Mutating a minibinder against a Vibrio head-tail adaptor protein

The target is the head-tail adaptor protein from Vibrio: MITAGKLNQRITLYRTIEGKSPGGAPTVQLEKEASPWAELLQSSSGQSTGNDREQTLNGYQWKLRWRENIEPGHWMQWRGRWMKITGVNDSDPRRQELVLDADANPKSTPPPIKPEV

The starting minibinder is: SEKIRRLIRKLIRLIGQLKEWIRISQFRIAVYEAKLKYNKKLSEEERREIRKEIRYIQGEILGFERDTRRATRLLIQALRELQ

Structure prediction before any mutation:
Amino acid sequence: MITAGKLNQRITLYRTIEGKSPGGAPTVQLEKEASPWAELLQSSSGQSTGNDREQTLNGYQWKLRWRENIEPGHWMQWRGRWMKITGVNDSDPRRQELVLDADANPKSTPPPIKPEV
Amino acid sequence: SEKIRRLIRKLIRLIGQLKEWIRISQFRIAVYEAKLKYNKKLSEEERREIRKEIRYIQGEILGFERDTRRATRLLIQALRELQ
Repeated sequence: MITAGKLNQRITLYRTIEGKSPGGAPTVQLEKEASPWAELLQSSSGQSTGNDREQTLNGYQWKLRWRENIEPGHWMQWRGRWMKITGVNDSDPRRQELVLDADANPKSTPPPIKPEV
Repeated sequence: SEKIRRLIRKLIRLIGQLKEWIRISQFRIAVYEAKLKYNKKLSEEERREIRKEIRYIQGEILGFERDTRRATRLLIQALRELQ
């Protein structure tokens, strides 16, 4: 059972939009998906070293109410920091919760956000 | 006692935070509802996605409301014990 009082962080999720440049080359842009409330769990991907930031290296875990349209390779922002979503744990059979793994120091920069109007 | 006073301060702050998060979420719903009402250029698919997002935010609000009620009960109990 999710405890809503622990969902105290506001994050913004972005999906990728594929397109073409004026020269015809493939491009990728971001489009805002939603800004849900989330819980910061601070677990690294299966490593239990907790306090060793070098081994966990900007790995973040986020718990939120279950929702669709989030995939590894998508991006998120938290307090102005970009993170690349590296994993989506959709193991809750009742679809009440979703856990995201995010990398706050990815090798690439986020694609540009698609301009609105 | 000092332990009870610390708990009271934490509960007051938590209740305030929960109410602010509800207010923010209600505003987001109001913006989406205005979009559904006044933006004639929305496709039916876009309308369905907006309604889905409204329901999602409503679920978040229900959780915050439940936590507010629980925190309020705990606050009242803590105030009685301070007496």

All structures here are generated by a model, and all effects on binding are predicted by scoring those structures, not measured.

Variant 1. E49R reverses the charge of a glutamate in the binder's second helix that only grazes target N69. The mutation is predicted to boost binding, and the variant becomes the running best. The arginine lies against target R15, and the backbone of binder G59 gains a hydrogen bond to target R65. Neighboring arginines would ordinarily repel, so the added packing and hydrogen bond presumably outweigh that cost.

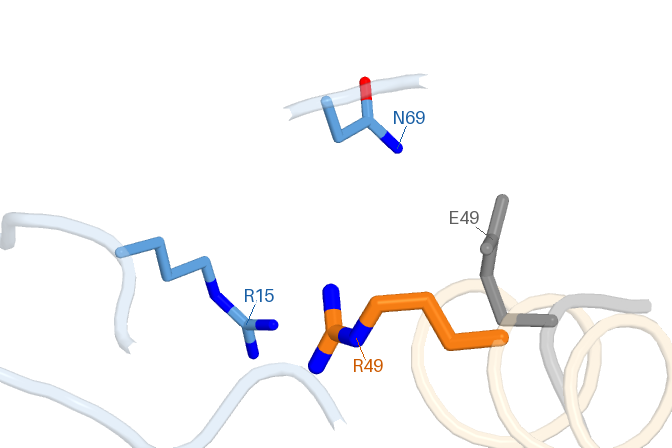
E49R beside target R15 and N69, with the old side chain in gray, the new one in orange and target residues in blue. Here and below, any dashes link polar atoms that lie close in one sampled model; only those that persist from model to model count as bonds in the text.

Variant 2. E53Q replaces a second-helix glutamate that forms a salt bridge with target R67. By the score, the variant is far inferior to the running best. The model cannot place it on the target with confidence. Glutamine has nearly the shape of glutamate but no charge, which suggests that the attraction to R67 is what matters here.

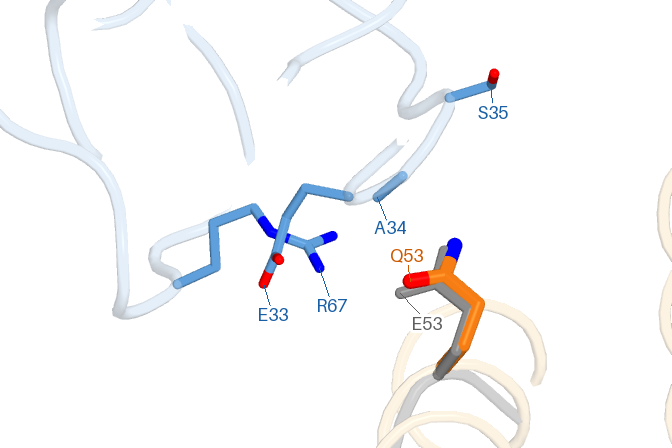
E53Q laid onto the earlier design's pose, near target E33, A34, S35 and R67.

Variant 3. G59W+E60I changes adjacent residues in the second helix. The backbone of binder G59 hydrogen-bonds to target R65, while binder E60 bonds to the backbone of target W37 and rests against W37 and R65. The pair is predicted to diminish binding sharply. No reliable pose emerges. An isoleucine side chain cannot hydrogen-bond, and tryptophan may crowd the space beside the glycine, so either could be responsible.

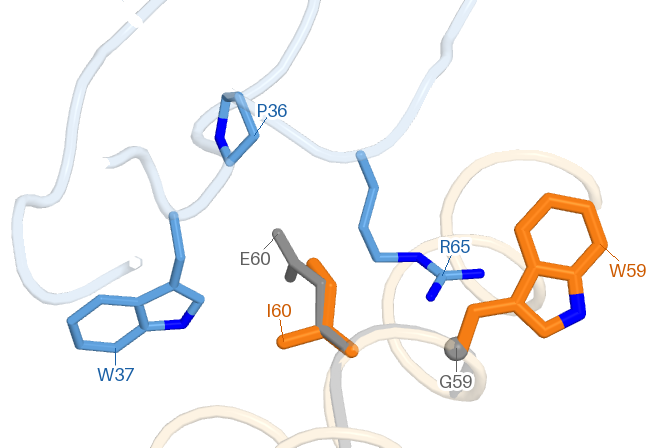
G59W+E60I laid onto the earlier design's pose, with target P36, W37 and R65.

Variant 4. G59Y+R70M replaces the same glycine, with its backbone bond to target R65, and a second-helix arginine that brushes target M1 and I2. The result is much inferior by the score. Binder Y59 scarcely reaches R65, and binder M70 finds no lasting partner. Binder K52 gains packing against target E68, but binder R66 comes near the like-charged R65, and binder Y56 loses its contacts with target P36 and R65. A bulky ring at position 59 may disturb this patch, although its effect is not isolated.

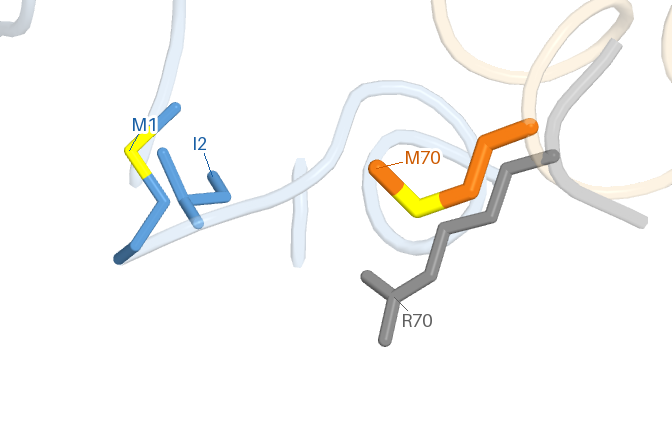
R70M with target M1 and I2.

Variant 5. R28P+E60K alters both interface helices. In the first, binder R28 lies against the like-charged target R10 and hydrogen-bonds to the backbone of target S35; in the second, binder E60 contacts target W37 and R65. Predicted binding is greatly diminished. The binder adopts a different pose, with its P28 against target P26, T27 and V28 and its K60 just reaching target G24. Proline tends to disrupt helices, and lysine cannot accept a hydrogen bond as glutamate does, so both could undermine the original arrangement.

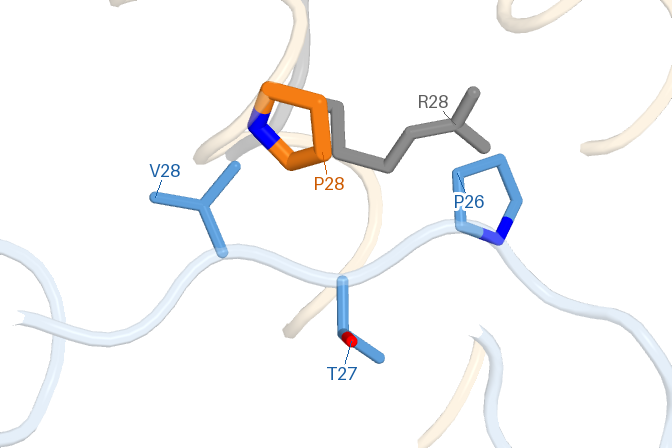
R28P near target P26, T27 and V28, with the old binder laid onto the new pose.

Variant 6. I24F+G59E enlarges a first-helix isoleucine that lightly touches target R10 and W37, and puts an acid in place of the glycine bonded to target R65. The score rates this variant inferior. Binder F24 now packs against R10, and binder E59 both packs against R65 and forms a salt bridge with it. These contacts look favorable and do not explain the loss.

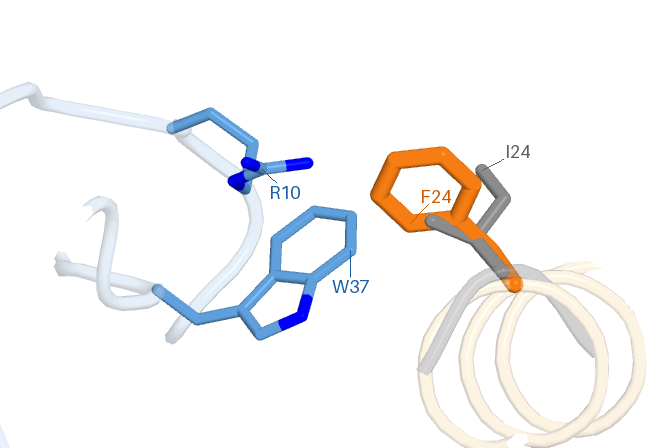
I24F with target R10 and W37.

Variant 7. W21Q exchanges a first-helix tryptophan, which sits against target N8 and W37, for a smaller polar residue. This is predicted to boost binding, so the running best now carries E49R+W21Q. The glutamine still packs against W37 and adds a hydrogen bond to the backbone of target L7. Elsewhere, binder G59 loses its bond to target R65, and binder F64 its packing against target A4. Satisfying a polar backbone group appears to be worth more at this spot than the bulk of a ring.

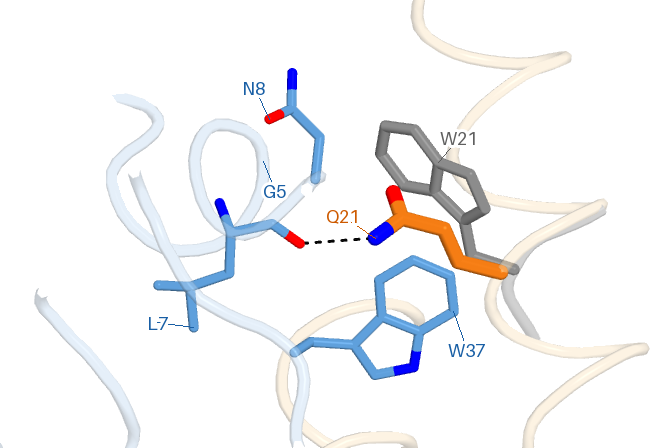
W21Q among target G5, L7, N8 and W37.

Variant 8. V31E places a charge at a first-helix position with no persistent target contact. Predicted binding is essentially unchanged, and the running best stays as it is. The glutamate finds no steady partner either, probably because the position lies outside the interface.

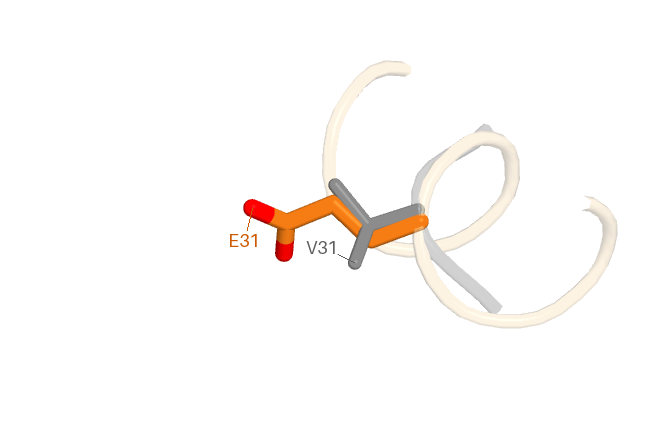
V31E, with no target residue close enough to be drawn.

Variant 9. R28K+F64I swaps the arginine lying against target R10 and a second-helix phenylalanine that packs against target W37. The variant is far inferior by the score. Binder K28 keeps a positive charge near R10 but loses the packing, and binder I64 hardly meets W37. Lysine may retain the repulsion without the compensating contact, while isoleucine, branched close to the backbone, may fit the helix poorly. Even swaps within a chemical class can be costly together.

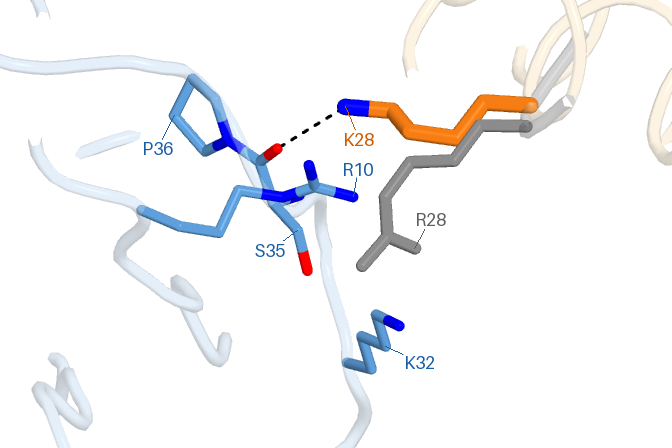
R28K with target R10, K32, S35 and P36.

Variant 10. S25Y+F64W enlarges two binder residues that meet target W37: S25, which hydrogen-bonds to it from the first helix, and F64, which packs against it from the second. Together they are predicted to diminish binding severely. The model gives no trustworthy pose from which to read contacts. Crowding around W37 is a plausible cause, though it cannot be assigned to either mutation.

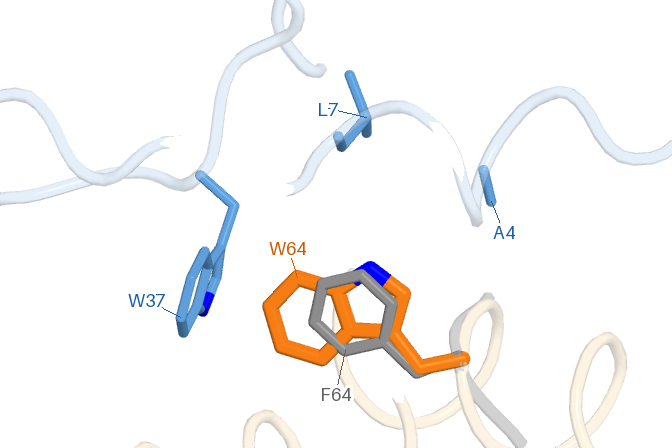
F64W laid onto the earlier design's pose, with target A4, L7 and W37.

Variant 11. K52Q+Y56Q puts two glutamines into the second helix. Binder K52 forms a salt bridge with target E68, and binder Y56 lies across target P36, R65 and R67 while hydrogen-bonding to the R65 backbone. By the score, the pair is greatly inferior. Its placement on the target is uncertain. Losing the broad tyrosine ring is a likely cost, but the lysine's charge disappears at the same time.

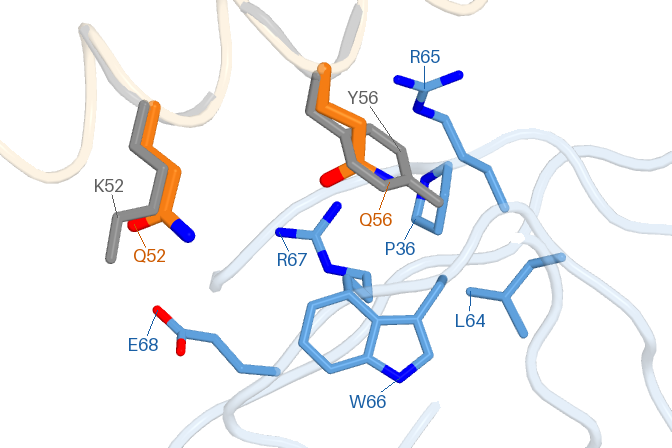
K52Q+Y56Q laid onto the earlier design's pose, near target P36, R65, R67 and E68.

Variant 12. K52R changes only the lysine paired with target E68, keeping its positive charge. The score is about level with the running best, and the mutation is not carried forward. The arginine makes only glancing contact with target E68 and N69. Since the salt bridge goes without a clear penalty, it probably contributes little, which points toward Y56Q as the larger problem in the previous variant.

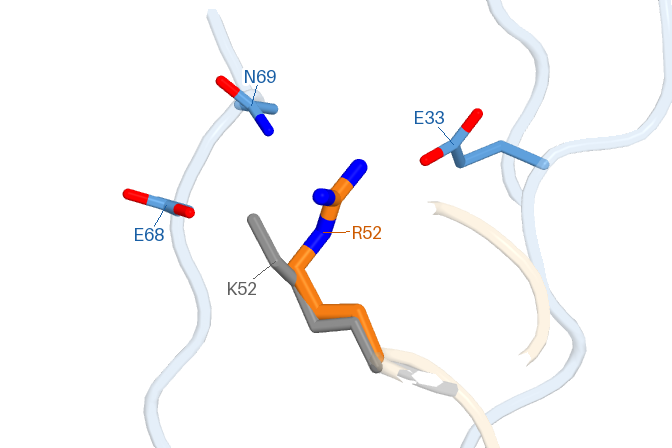
K52R with target E33, E68 and N69.

Variant 13. E53L puts a hydrophobic side chain in place of the glutamate that pairs with target R67. It is predicted to diminish binding by a wide margin. The model settles on no dependable pose. Leucine generally suits helices, and the polar glutamine also fares badly here, so the missing negative charge is the simplest explanation for both results.

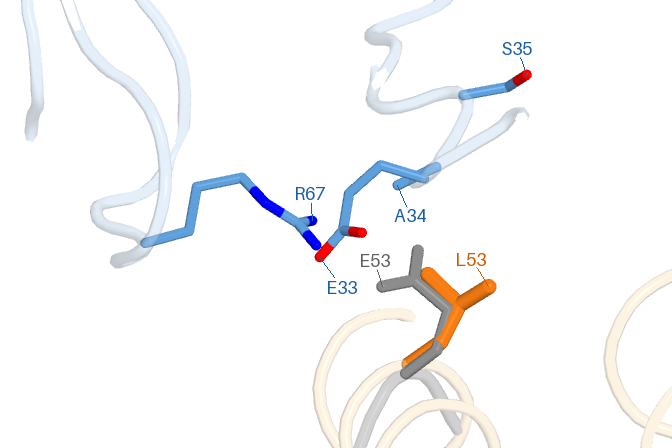
E53L laid onto the earlier design's pose, near target E33, A34, S35 and R67.

Variant 14. E60Q neutralizes the glutamate that rests against target W37 and hydrogen-bonds to its backbone. The score marks this variant as far inferior. Again, no convincing complex is modelled. A charged carboxylate usually accepts a hydrogen bond from a backbone NH more strongly than an amide does, which may explain the sensitivity. Losing it could also contribute to the results for the pairs containing E60I and E60K.

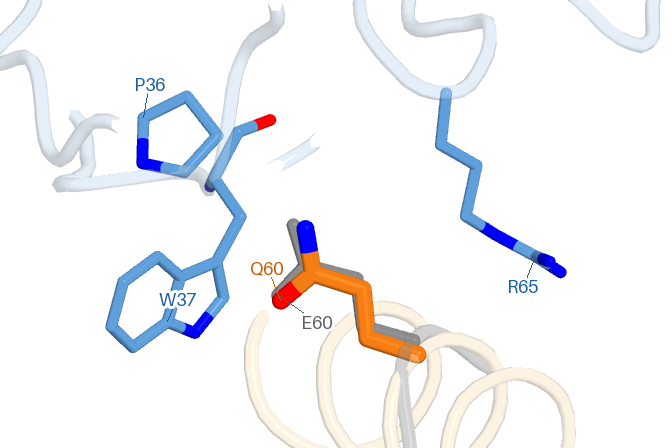
E60Q laid onto the earlier design's pose, with target P36, W37 and R65.

Variant 15. R28D+R70E turns two binder arginines into acids. R28 lies against the like-charged target R10, while R70 has no steady target contact in the running best. The variant is superior by the score, and both mutations join the running best. Binder D28 forms a salt bridge with R10, and binder E70 packs against target I2. Binder L18 and F64 also gain packing against target G5 and A4, respectively, and binder D67 gains a hydrogen bond to the backbone of target T3. Turning repulsion into attraction is a likely benefit, as is the closer fit at the target's N-terminus, but neither mutation can be credited alone.

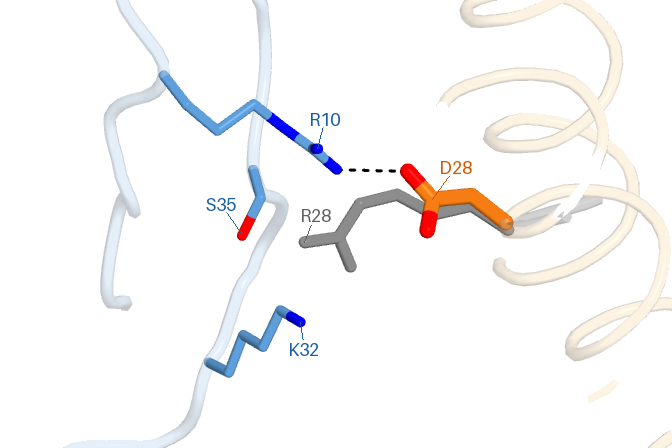
R28D with target R10, K32 and S35.

Variant 16. I24D+Y56D introduces two aspartates. Binder I24 now packs against target W37, and binder Y56 still covers target P36, R65 and R67. This pair is predicted to diminish binding. Binder D24 only skims target R10 and W37, while binder D56 forms a salt bridge with R67 and bonds through its own backbone to R65. Binder K52 and E60 gain packing against target E68 and R65, respectively. These gains apparently fail to replace the surface that isoleucine and tyrosine cover.

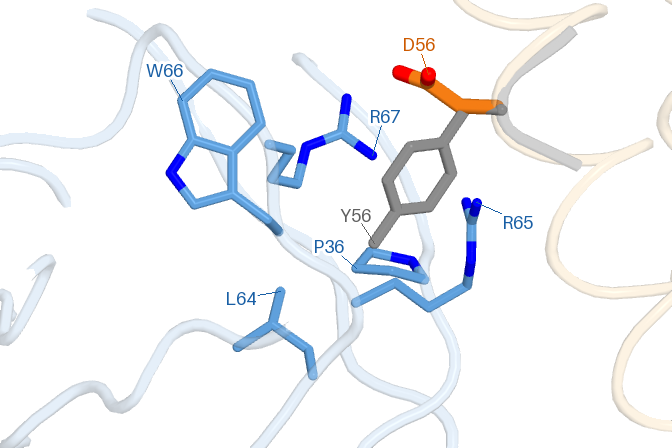
Y56D with target P36, L64, R65, W66 and R67.

Variant 17. L14E+F64Y adds polarity to a first-helix leucine that packs against target I2 and to the phenylalanine touching target A4 and W37. The variant comes out inferior by the score. Binder Y64 keeps the W37 contact and hydrogen-bonds to the backbone of target L7, but binder E14 barely reaches I2 and A4. Binder Q17 and L18 lose their contacts with target G5, and binder D67 its bond to target T3. The fit along the target's N-terminus seems to loosen, and either mutation could cause that.

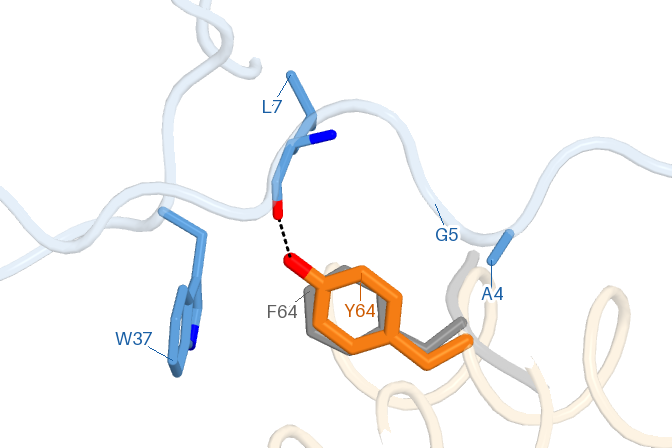
F64Y with target A4, G5, L7 and W37.

Variant 18. D67A trims a second-helix aspartate that packs against target I2 and A4 and hydrogen-bonds to the backbone of target T3, A4 and G5. Predicted binding stays about the same, and the running best keeps its aspartate. The alanine only brushes A4 and G5, and binder L14 and L18 lose their packing against I2 and G5. The contacts do not explain this tolerance, though the cost of stripping water from an aspartate may offset what its bonds provide.

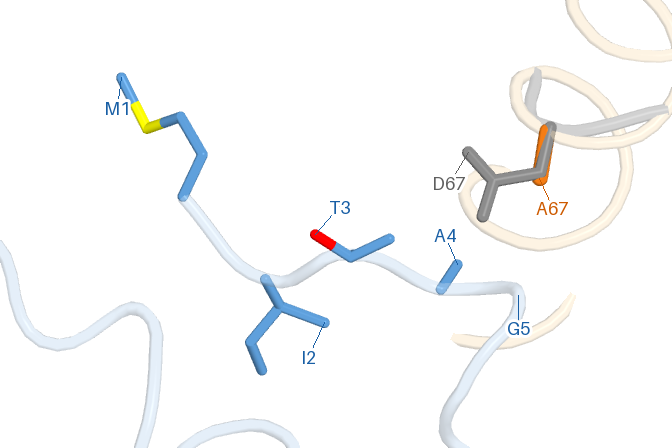
D67A beside target M1, I2, T3, A4 and G5.

Variant 19. F64M replaces the ring that packs against target A4 and W37 with a flexible hydrophobic chain. The variant is comparable by the score and is not carried forward. The methionine touches A4 and W37 only lightly. Binder L14 gains packing against target G5 and binder G59 regains its backbone bond to target R65, while binder E60 loses its packing against W37. These shifts may balance out, and an aromatic ring appears not to be essential here.

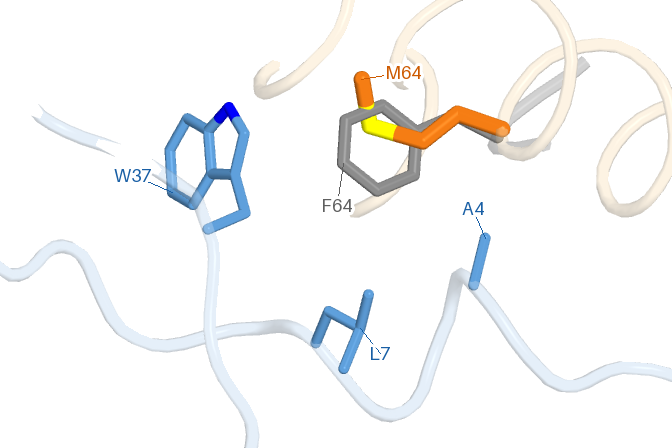
F64M with target A4, L7 and W37.

The best design overall is variant 15, which carries W21Q+R28D+E49R+R70E. It is far superior to the start by the score, and its interface is modelled with confidence.

Its sequence is: SEKIRRLIRKLIRLIGQLKEQIRISQFDIAVYEAKLKYNKKLSEEERRRIRKEIRYIQGEILGFERDTREATRLLIQALRELQ

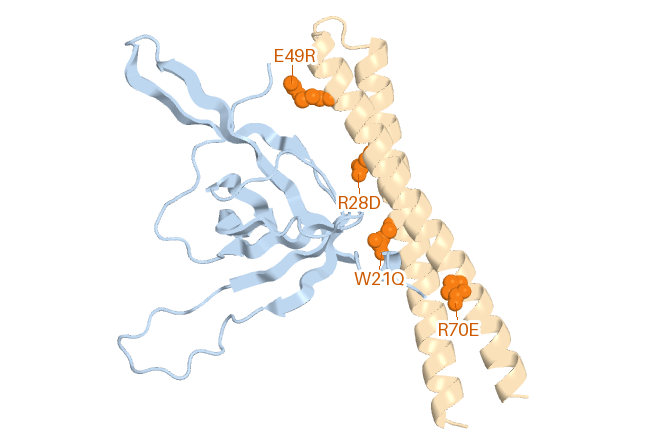
The whole final complex, with the target in pale blue, the binder in pale orange and the side chains that differ from the start as orange spheres.

Against this target, the predictions favor well-placed acids on the binder. The clearest cases are E53, paired with target R67, and E60, bonded to the backbone of target W37; neither tolerates even glutamine. Binder D28 opposite target R10 and binder E70 beside target I2 are favored as a pair. Negative charge is not a general remedy, however: binder position 49 does better with arginine than with glutamate, even next to target R15.

Around target W37, the predictions favor a glutamine at binder position 21 that can reach the backbone of target L7. The best design also keeps a small hydrogen-bonding serine at 25, hydrophobic residues at 14 and 24, and a tyrosine at 56 spanning target P36, R65 and R67, although the evidence for these comes from paired mutations. Binder position 64 accepts phenylalanine or methionine, and V31E, K52R and D67A each make little difference.

The main thing to avoid is removing the charge from binder position 53 or 60. More tentatively, the predictions argue against replacing the binder's G59 with a larger residue, putting proline or lysine at 28, using isoleucine at 64, or crowding target W37 with bigger rings.